Engineer: The site on this archaeal Lrp/AsnC family transcriptional regulator mixes greasy helical side chains, exposed backbone and charges of both signs. How does a nanobody meet all three?

Target: MGQVFGGFITAVIGLKVDTGHIDNIARLLRESPNVEDLFLVTGDLDLILKVKFLNYKDLKEFILEKVGKLEGIQDTSTMIVVAPYKERGVMLSEK

Starting nanobody: EVQLVESGGGLVQPGGSLRLSCAASGFLFEIYAMSWVRQAPGKGLEWIGRINFKGRAYYNPSLKSLVTISRDNSKNTLYLQMNSLRAEDTATYYCARSASTRPDDLQGLDIWGQGTTVTVSS

In silico complex, binder last:
Amino acid sequence: MGQVFGGFITAVIGLKVDTGHIDNIARLLRESPNVEDLFLVTGDLDLILKVKFLNYKDLKEFILEKVGKLEGIQDTSTMIVVAPYKERGVMLSEK
Amino acid sequence: EVQLVESGGGLVQPGGSLRLSCAASGFLFEIYAMSWVRQAPGKGLEWIGRINFKGRAYYNPSLKSLVTISRDNSKNTLYLQMNSLRAEDTATYYCARSASTRPDDLQGLDIWGQGTTVTVSS
């Protein structure tokens, strides 16, 4: 299990998305207050997002019920942040 | 701790069927893709298939007619159904957690079980 930092669980989620659905998916996900960053990227993934939740139940629900129910989502890859060393250009404490 | 435990292996006759189980613990099973991989005696690893978080399965084309992967998120369990087994299907079968979205990416498998042995013999 990942650690909780500042009262939040932070996760980095990669999305593989059907051709033609990227912009619609990005538009819908960018509206979620739990999504801090959302990027269209090169490589094997299409979108990468950084999310914050107060607990694992809400993270799970976001992935399964919000992301997983969007038309065009092929797959996800979720990485729980163990320690944030630097975020939004701000250096953070160790851990 | 994070753990994957395979079970259901054993001796089966040619033409028979077998269902393997993989019990997961210590992580949020339902948000991860999971894979099955096998290793025949003296051979390298062979990817069998992957099932994503939504339950869509992808298979090694050479094995697609022989296997079905499923998951039961309420039991944190991954399954491999094998039918019409042949002697060449004798192997140790592993379940693994995928850290990648590429279906046949063995390098993207970050947590592995210890394996269960299936022997197909008359």

Analyst: We can compare each variant with the parent sequence, the best design up to that point. All structures and binding changes here are computed predictions, not observations. Numbering runs sequentially along each chain, without an antibody scheme.

Engineer: Which way does binding move with Glu30→Ile and Asn52→His in the nanobody?

Analyst: Sharply downward, in the prediction. Glu30 in CDR1 forms a salt bridge with target Lys60, and Asn52 in CDR2 hydrogen-bonds to the backbone of target Gln74. The variant has no reliable pose. Losing either polar contact could be responsible.

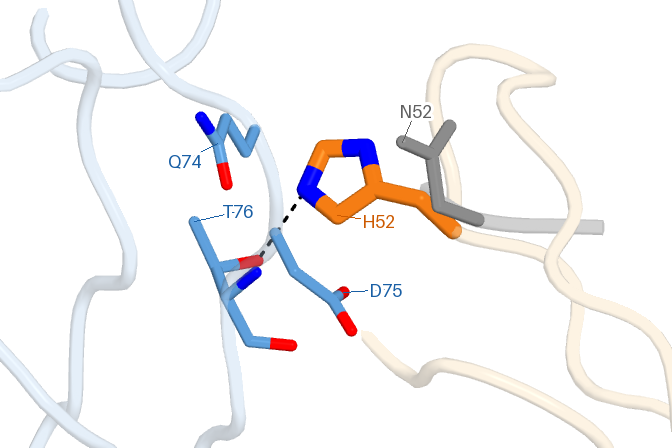
Asn52→His beside target Gln74, Asp75 and Thr76, with the old side chain gray, the new one orange and the target's residues blue. Throughout, dashed lines are the polar contacts of just the one model drawn; only those that persist from model to model count as bonds in the text.

Engineer: Does Ile31→Tyr retain, exceed or fall short of the parent's binding?

Analyst: It is predicted to fall far short. Ile31 in CDR1 nestles against target Lys60, Ile63, Leu64 and Thr78. The variant cannot be placed confidently, perhaps because a bulky ring with a hydroxyl suits this largely nonpolar patch poorly.

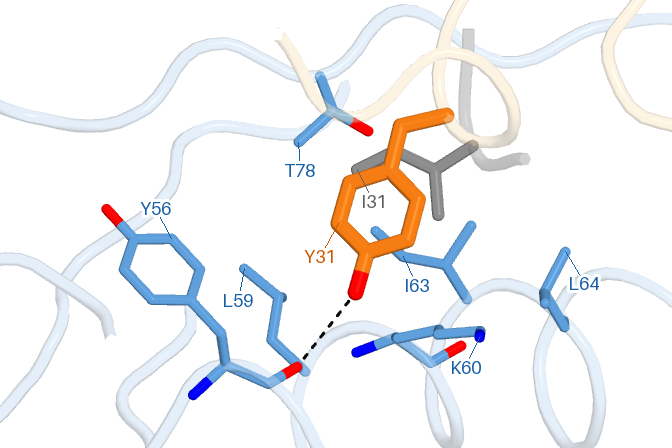
Ile31→Tyr with target Lys60, Ile63, Leu64 and Thr78.

Engineer: Is Leu28→Trp with Phe53→Ser bad news for binding?

Analyst: Yes, predicted binding suffers badly. Leu28 in CDR1 rests on target Tyr56, while Phe53 in CDR2 covers target Ile63, Gly68, Ile73, Asp75 and Thr76. No dependable complex emerges. Serine may leave a gap, or tryptophan may crowd its neighbours.

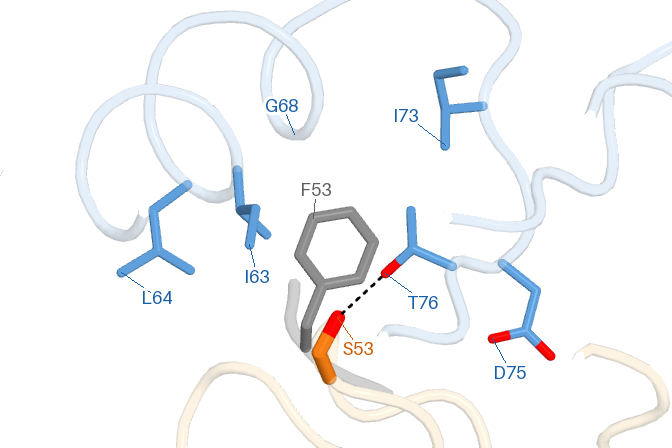
Phe53→Ser with target Ile63, Gly68, Ile73 and Thr76.

Engineer: Does Phe53→Ile bring stronger binding?

Analyst: No, modelled binding about matches the parent, which is kept. Isoleucine touches just target Leu64 and Thr76. Binder Asn52 also stops packing against target Asp75, and binder Ala99 loses its backbone hydrogen bond to target Ser77. The contacts don't explain why this costs so little.

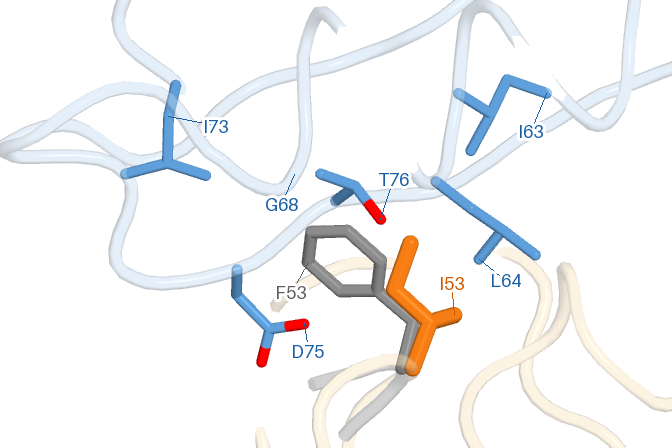
Phe53→Ile with target Ile63, Leu64, Ile73 and Thr76.

Engineer: In which direction does Phe53→Tyr take binding?

Analyst: Steeply down, by prediction, with no trustworthy pose. Tyrosine adds only a hydroxyl to the ring lying between the target's helix and strand. Burying that group without a partner may be costly.

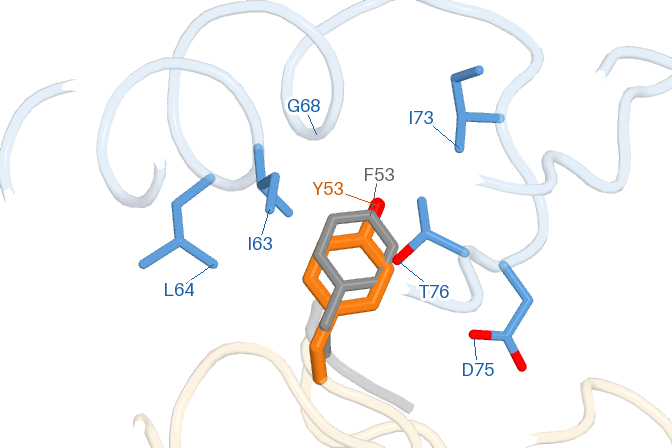
Phe53→Tyr with target Ile63, Gly68, Ile73 and Asp75.

Engineer: How does Lys54→Leu with Thr101→Val measure against the parent?

Analyst: It exceeds the parent's predicted binding and becomes the parent sequence. In CDR2, Lys54's hydrogen bonds to the backbone of target Gly68 and Ile73 give way to leucine packing on Gly68. In CDR3, valine keeps threonine's contacts with target Leu45, Asp75, Thr76 and Ser77, possibly with less cost in shedding water. Binder Arg56 gains a hydrogen bond to the backbone of target Gln74. Neither replacement can take sole credit.

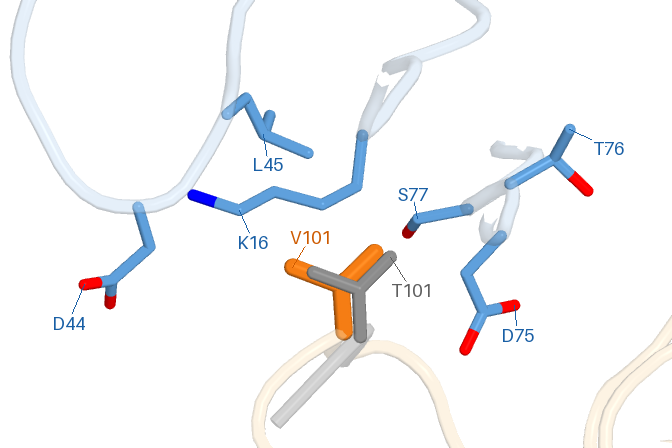
Thr101→Val with target Leu45, Asp75, Thr76 and Ser77.

Engineer: Does Arg102→Tyr hurt?

Analyst: Yes, computed binding drops heavily. Arg102 in CDR3 lies against target Asp44 and forms a salt bridge with it. Neutral tyrosine cannot pair those charges, which may be why the variant finds no convincing placement.

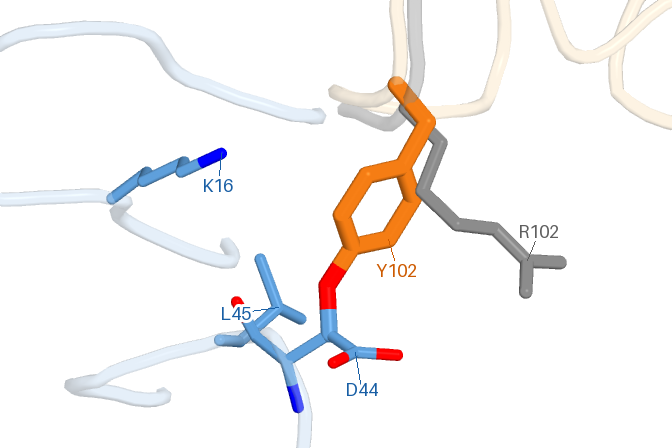
Arg102→Tyr with target Lys16, Asp44 and Leu45.

Engineer: Do Gly26→Trp and Arg50→Trp strengthen binding?

Analyst: No, it is expected to weaken greatly. Gly26 in CDR1 only grazes target Met1, whereas Arg50 in CDR2 forms a salt bridge with target Asp75. The new pose is uncertain. The lost charge is a plausible cause, but so is the bulk of either tryptophan.

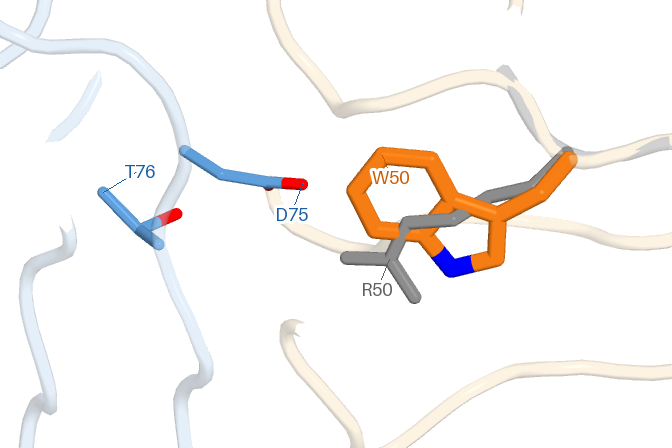
Arg50→Trp, laid onto the parent's pose, with target Asp75 and Thr76.

Engineer: What change, if any, comes with Asn52→Tyr?

Analyst: A large predicted fall in binding, leaving no credible pose. Compact Asn52 fits against target Asp75 while bonding to the backbone of target Gln74. A ring probably cannot reproduce that geometry, which would also fit the earlier histidine variant.

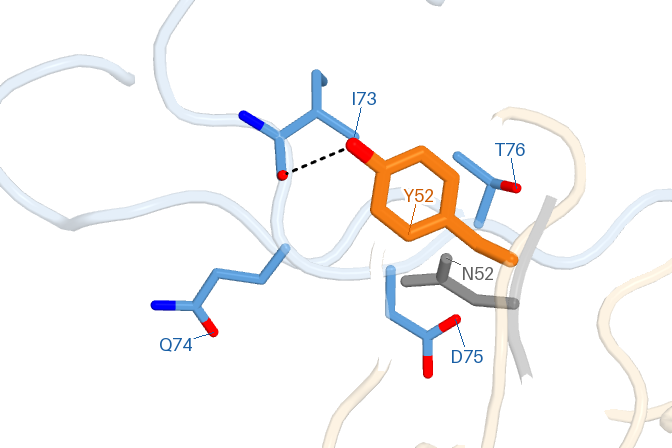
Asn52→Tyr with target Ile73, Gln74, Asp75 and Thr76.

Engineer: Does Ala57→Ile match, beat or trail the parent?

Analyst: It beats it in predicted binding and is carried forward. Neither side chain at this CDR2 position touches the target consistently, so the contacts don't explain the gain.

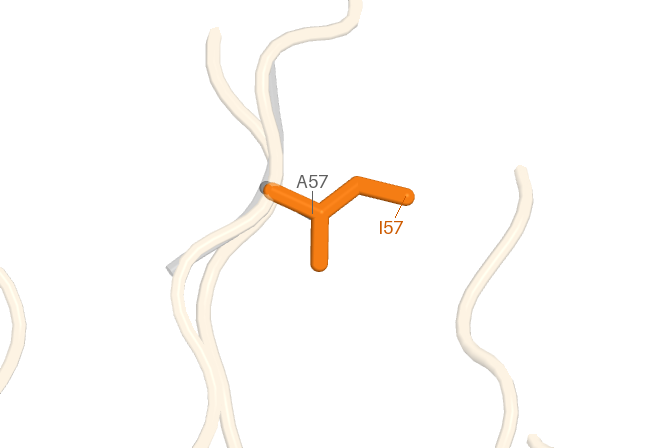
Ala57→Ile, with no target residue close enough to be drawn.

Engineer: Is Ala99→Leu bad news?

Analyst: No, modelled binding rises, and Leu99 joins the parent sequence. This CDR3 position keeps its backbone hydrogen bond to target Ser77, and binder Tyr32 now leans on target Thr78. Leucine may act indirectly, by settling the neighbouring loops.

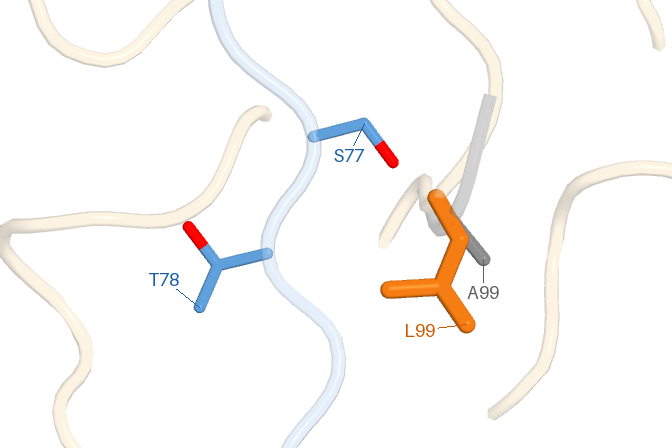
Ala99→Leu with target Ser77 and Thr78.

Engineer: Does Phe53→Trp give tighter binding?

Analyst: No, predicted binding is much weaker. Tryptophan reaches target Leu64 and hydrogen-bonds to target Thr76, but gives up target Ile73 and Asp75, while binder Leu54 comes off target Gly68. The larger ring seems to disturb more than its new bond repays.

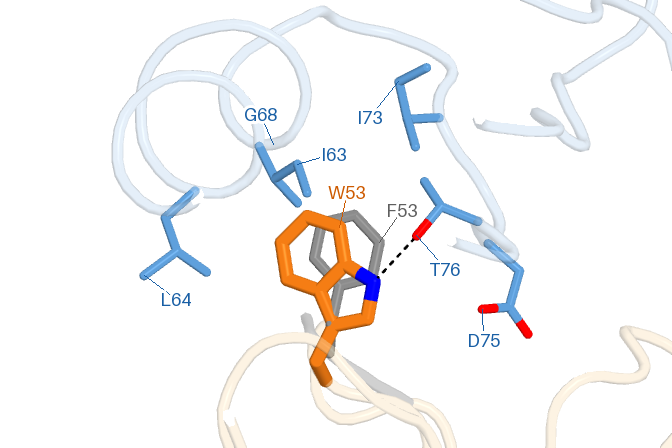
Phe53→Trp with target Ile63, Leu64, Gly68 and Thr76.

Engineer: Which way does binding go with Leu54→Lys and Arg56→Asn?

Analyst: Neither way appreciably, as computed, so the parent stays. Lysine trades leucine's packing on target Gly68 and Ile73 for hydrogen bonds to their backbone. Nearby in CDR2, asparagine only brushes target Gln74, where arginine packs. Either both replacements are tolerated or their effects cancel.

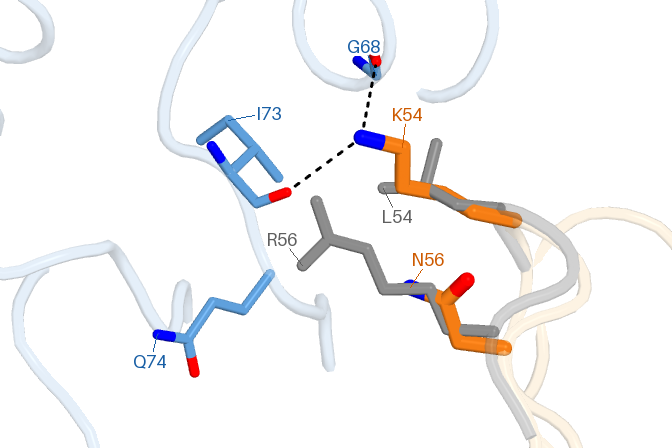
Leu54→Lys and Arg56→Asn with target Gly68, Ile73 and Gln74.

Engineer: Does Leu54→Thr with Arg102→Lys retain, exceed or fall short of the parent's binding?

Analyst: It falls far short in the prediction. Lysine preserves the salt bridge to target Asp44, but threonine loses target Ile73 and scarcely reaches target Gly68. Binder Phe53 loses target Ile73 and Asp75, and binder Val101 shifts from target Asp44 to target Lys16 and Thr76. Shorter reach at either position could be the cause.

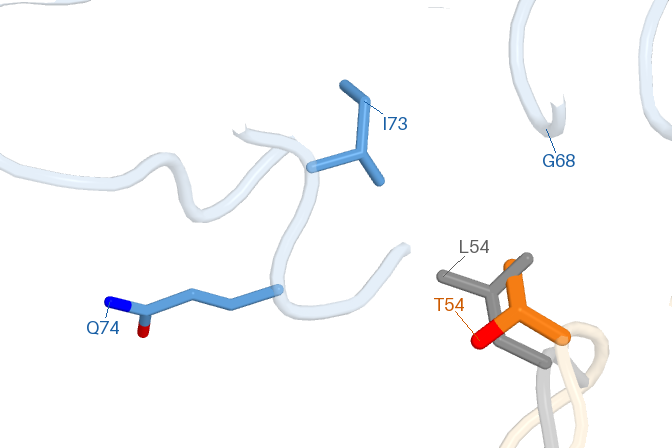
Leu54→Thr with target Gly68, Ile73 and Gln74.

Engineer: On the present parent, is Phe53→Tyr harmful?

Analyst: Yes, predicted binding suffers, though less drastically than on the starting sequence. The ring keeps most of its contacts but exchanges target Ile73 for Leu64, perhaps shifting to accommodate the hydroxyl.

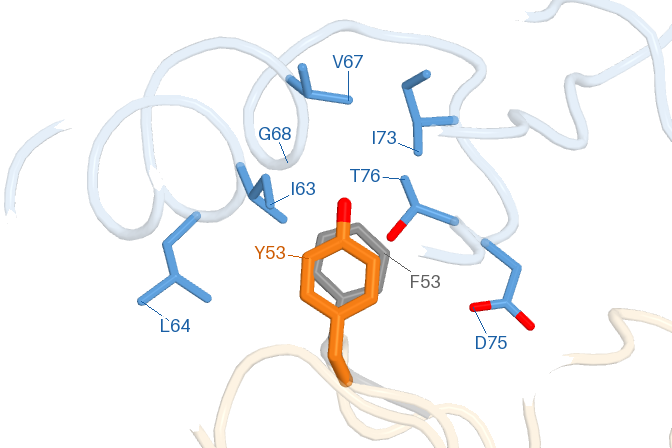
Phe53→Tyr with target Ile63, Leu64, Val67, Gly68 and Ile73.

Engineer: Does Ile31→Gln bring stronger binding?

Analyst: No, computed binding weakens severely, and the complex has no settled arrangement. Glutamine offers a polar amide where isoleucine meets target Ile63 and Leu64. Together with the tyrosine result, this suggests a need for a compact nonpolar side chain.

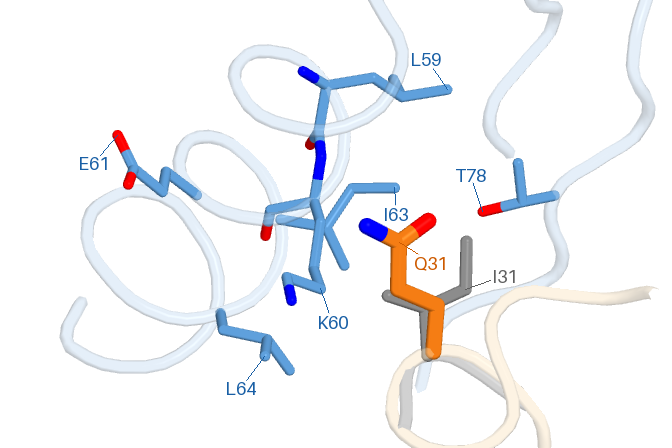
Ile31→Gln, laid onto the parent's pose, with target Lys60, Ile63, Leu64 and Thr78.

Engineer: Which design is best overall?

Analyst: The one carrying Lys54→Leu, Ala57→Ile, Ala99→Leu and Thr101→Val. Its predicted binding is far better than the starting nanobody's, with moderate confidence in the modelled interface.

Its sequence: EVQLVESGGGLVQPGGSLRLSCAASGFLFEIYAMSWVRQAPGKGLEWIGRINFLGRIYYNPSLKSLVTISRDNSKNTLYLQMNSLRAEDTATYYCARSLSVRPDDLQGLDIWGQGTTVTVSS

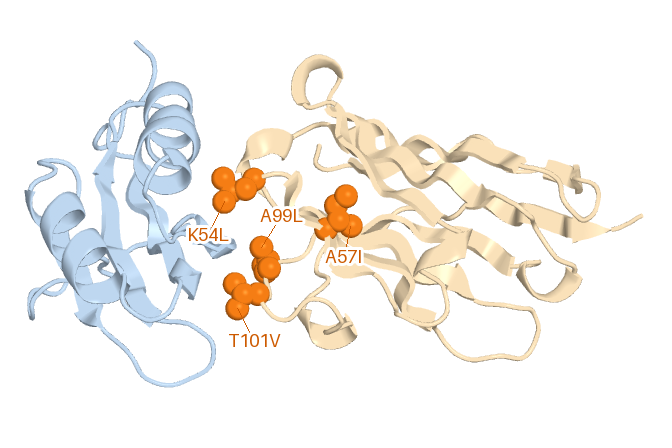
The whole final complex, with the target pale blue, the binder pale orange and side chains that differ from the start as orange spheres.

Engineer: So what does this target want from a binder?

Analyst: The predictions favor a nonpolar centre, with binder Ile31 against target Ile63 and Leu64, and binder Phe53 spanning helix and strand. Isoleucine is a comparable alternative at 53 on the starting sequence. Around that centre they favor keeping polar partners: binder Glu30, Arg50 and Arg102 opposite target Lys60, Asp75 and Asp44 respectively, and binder Asn52 on the backbone of target Gln74. The case for Glu30 and Arg50 rests only on paired replacements.

They also favor aliphatic side chains at binder positions 54 and 101, taken together, and at 57 and 99, where any benefit appears indirect. They argue against tyrosine or glutamine at 31, a hydroxyl or a larger ring at 53, and aromatic rings in place of the polar contacts at 52 and 102.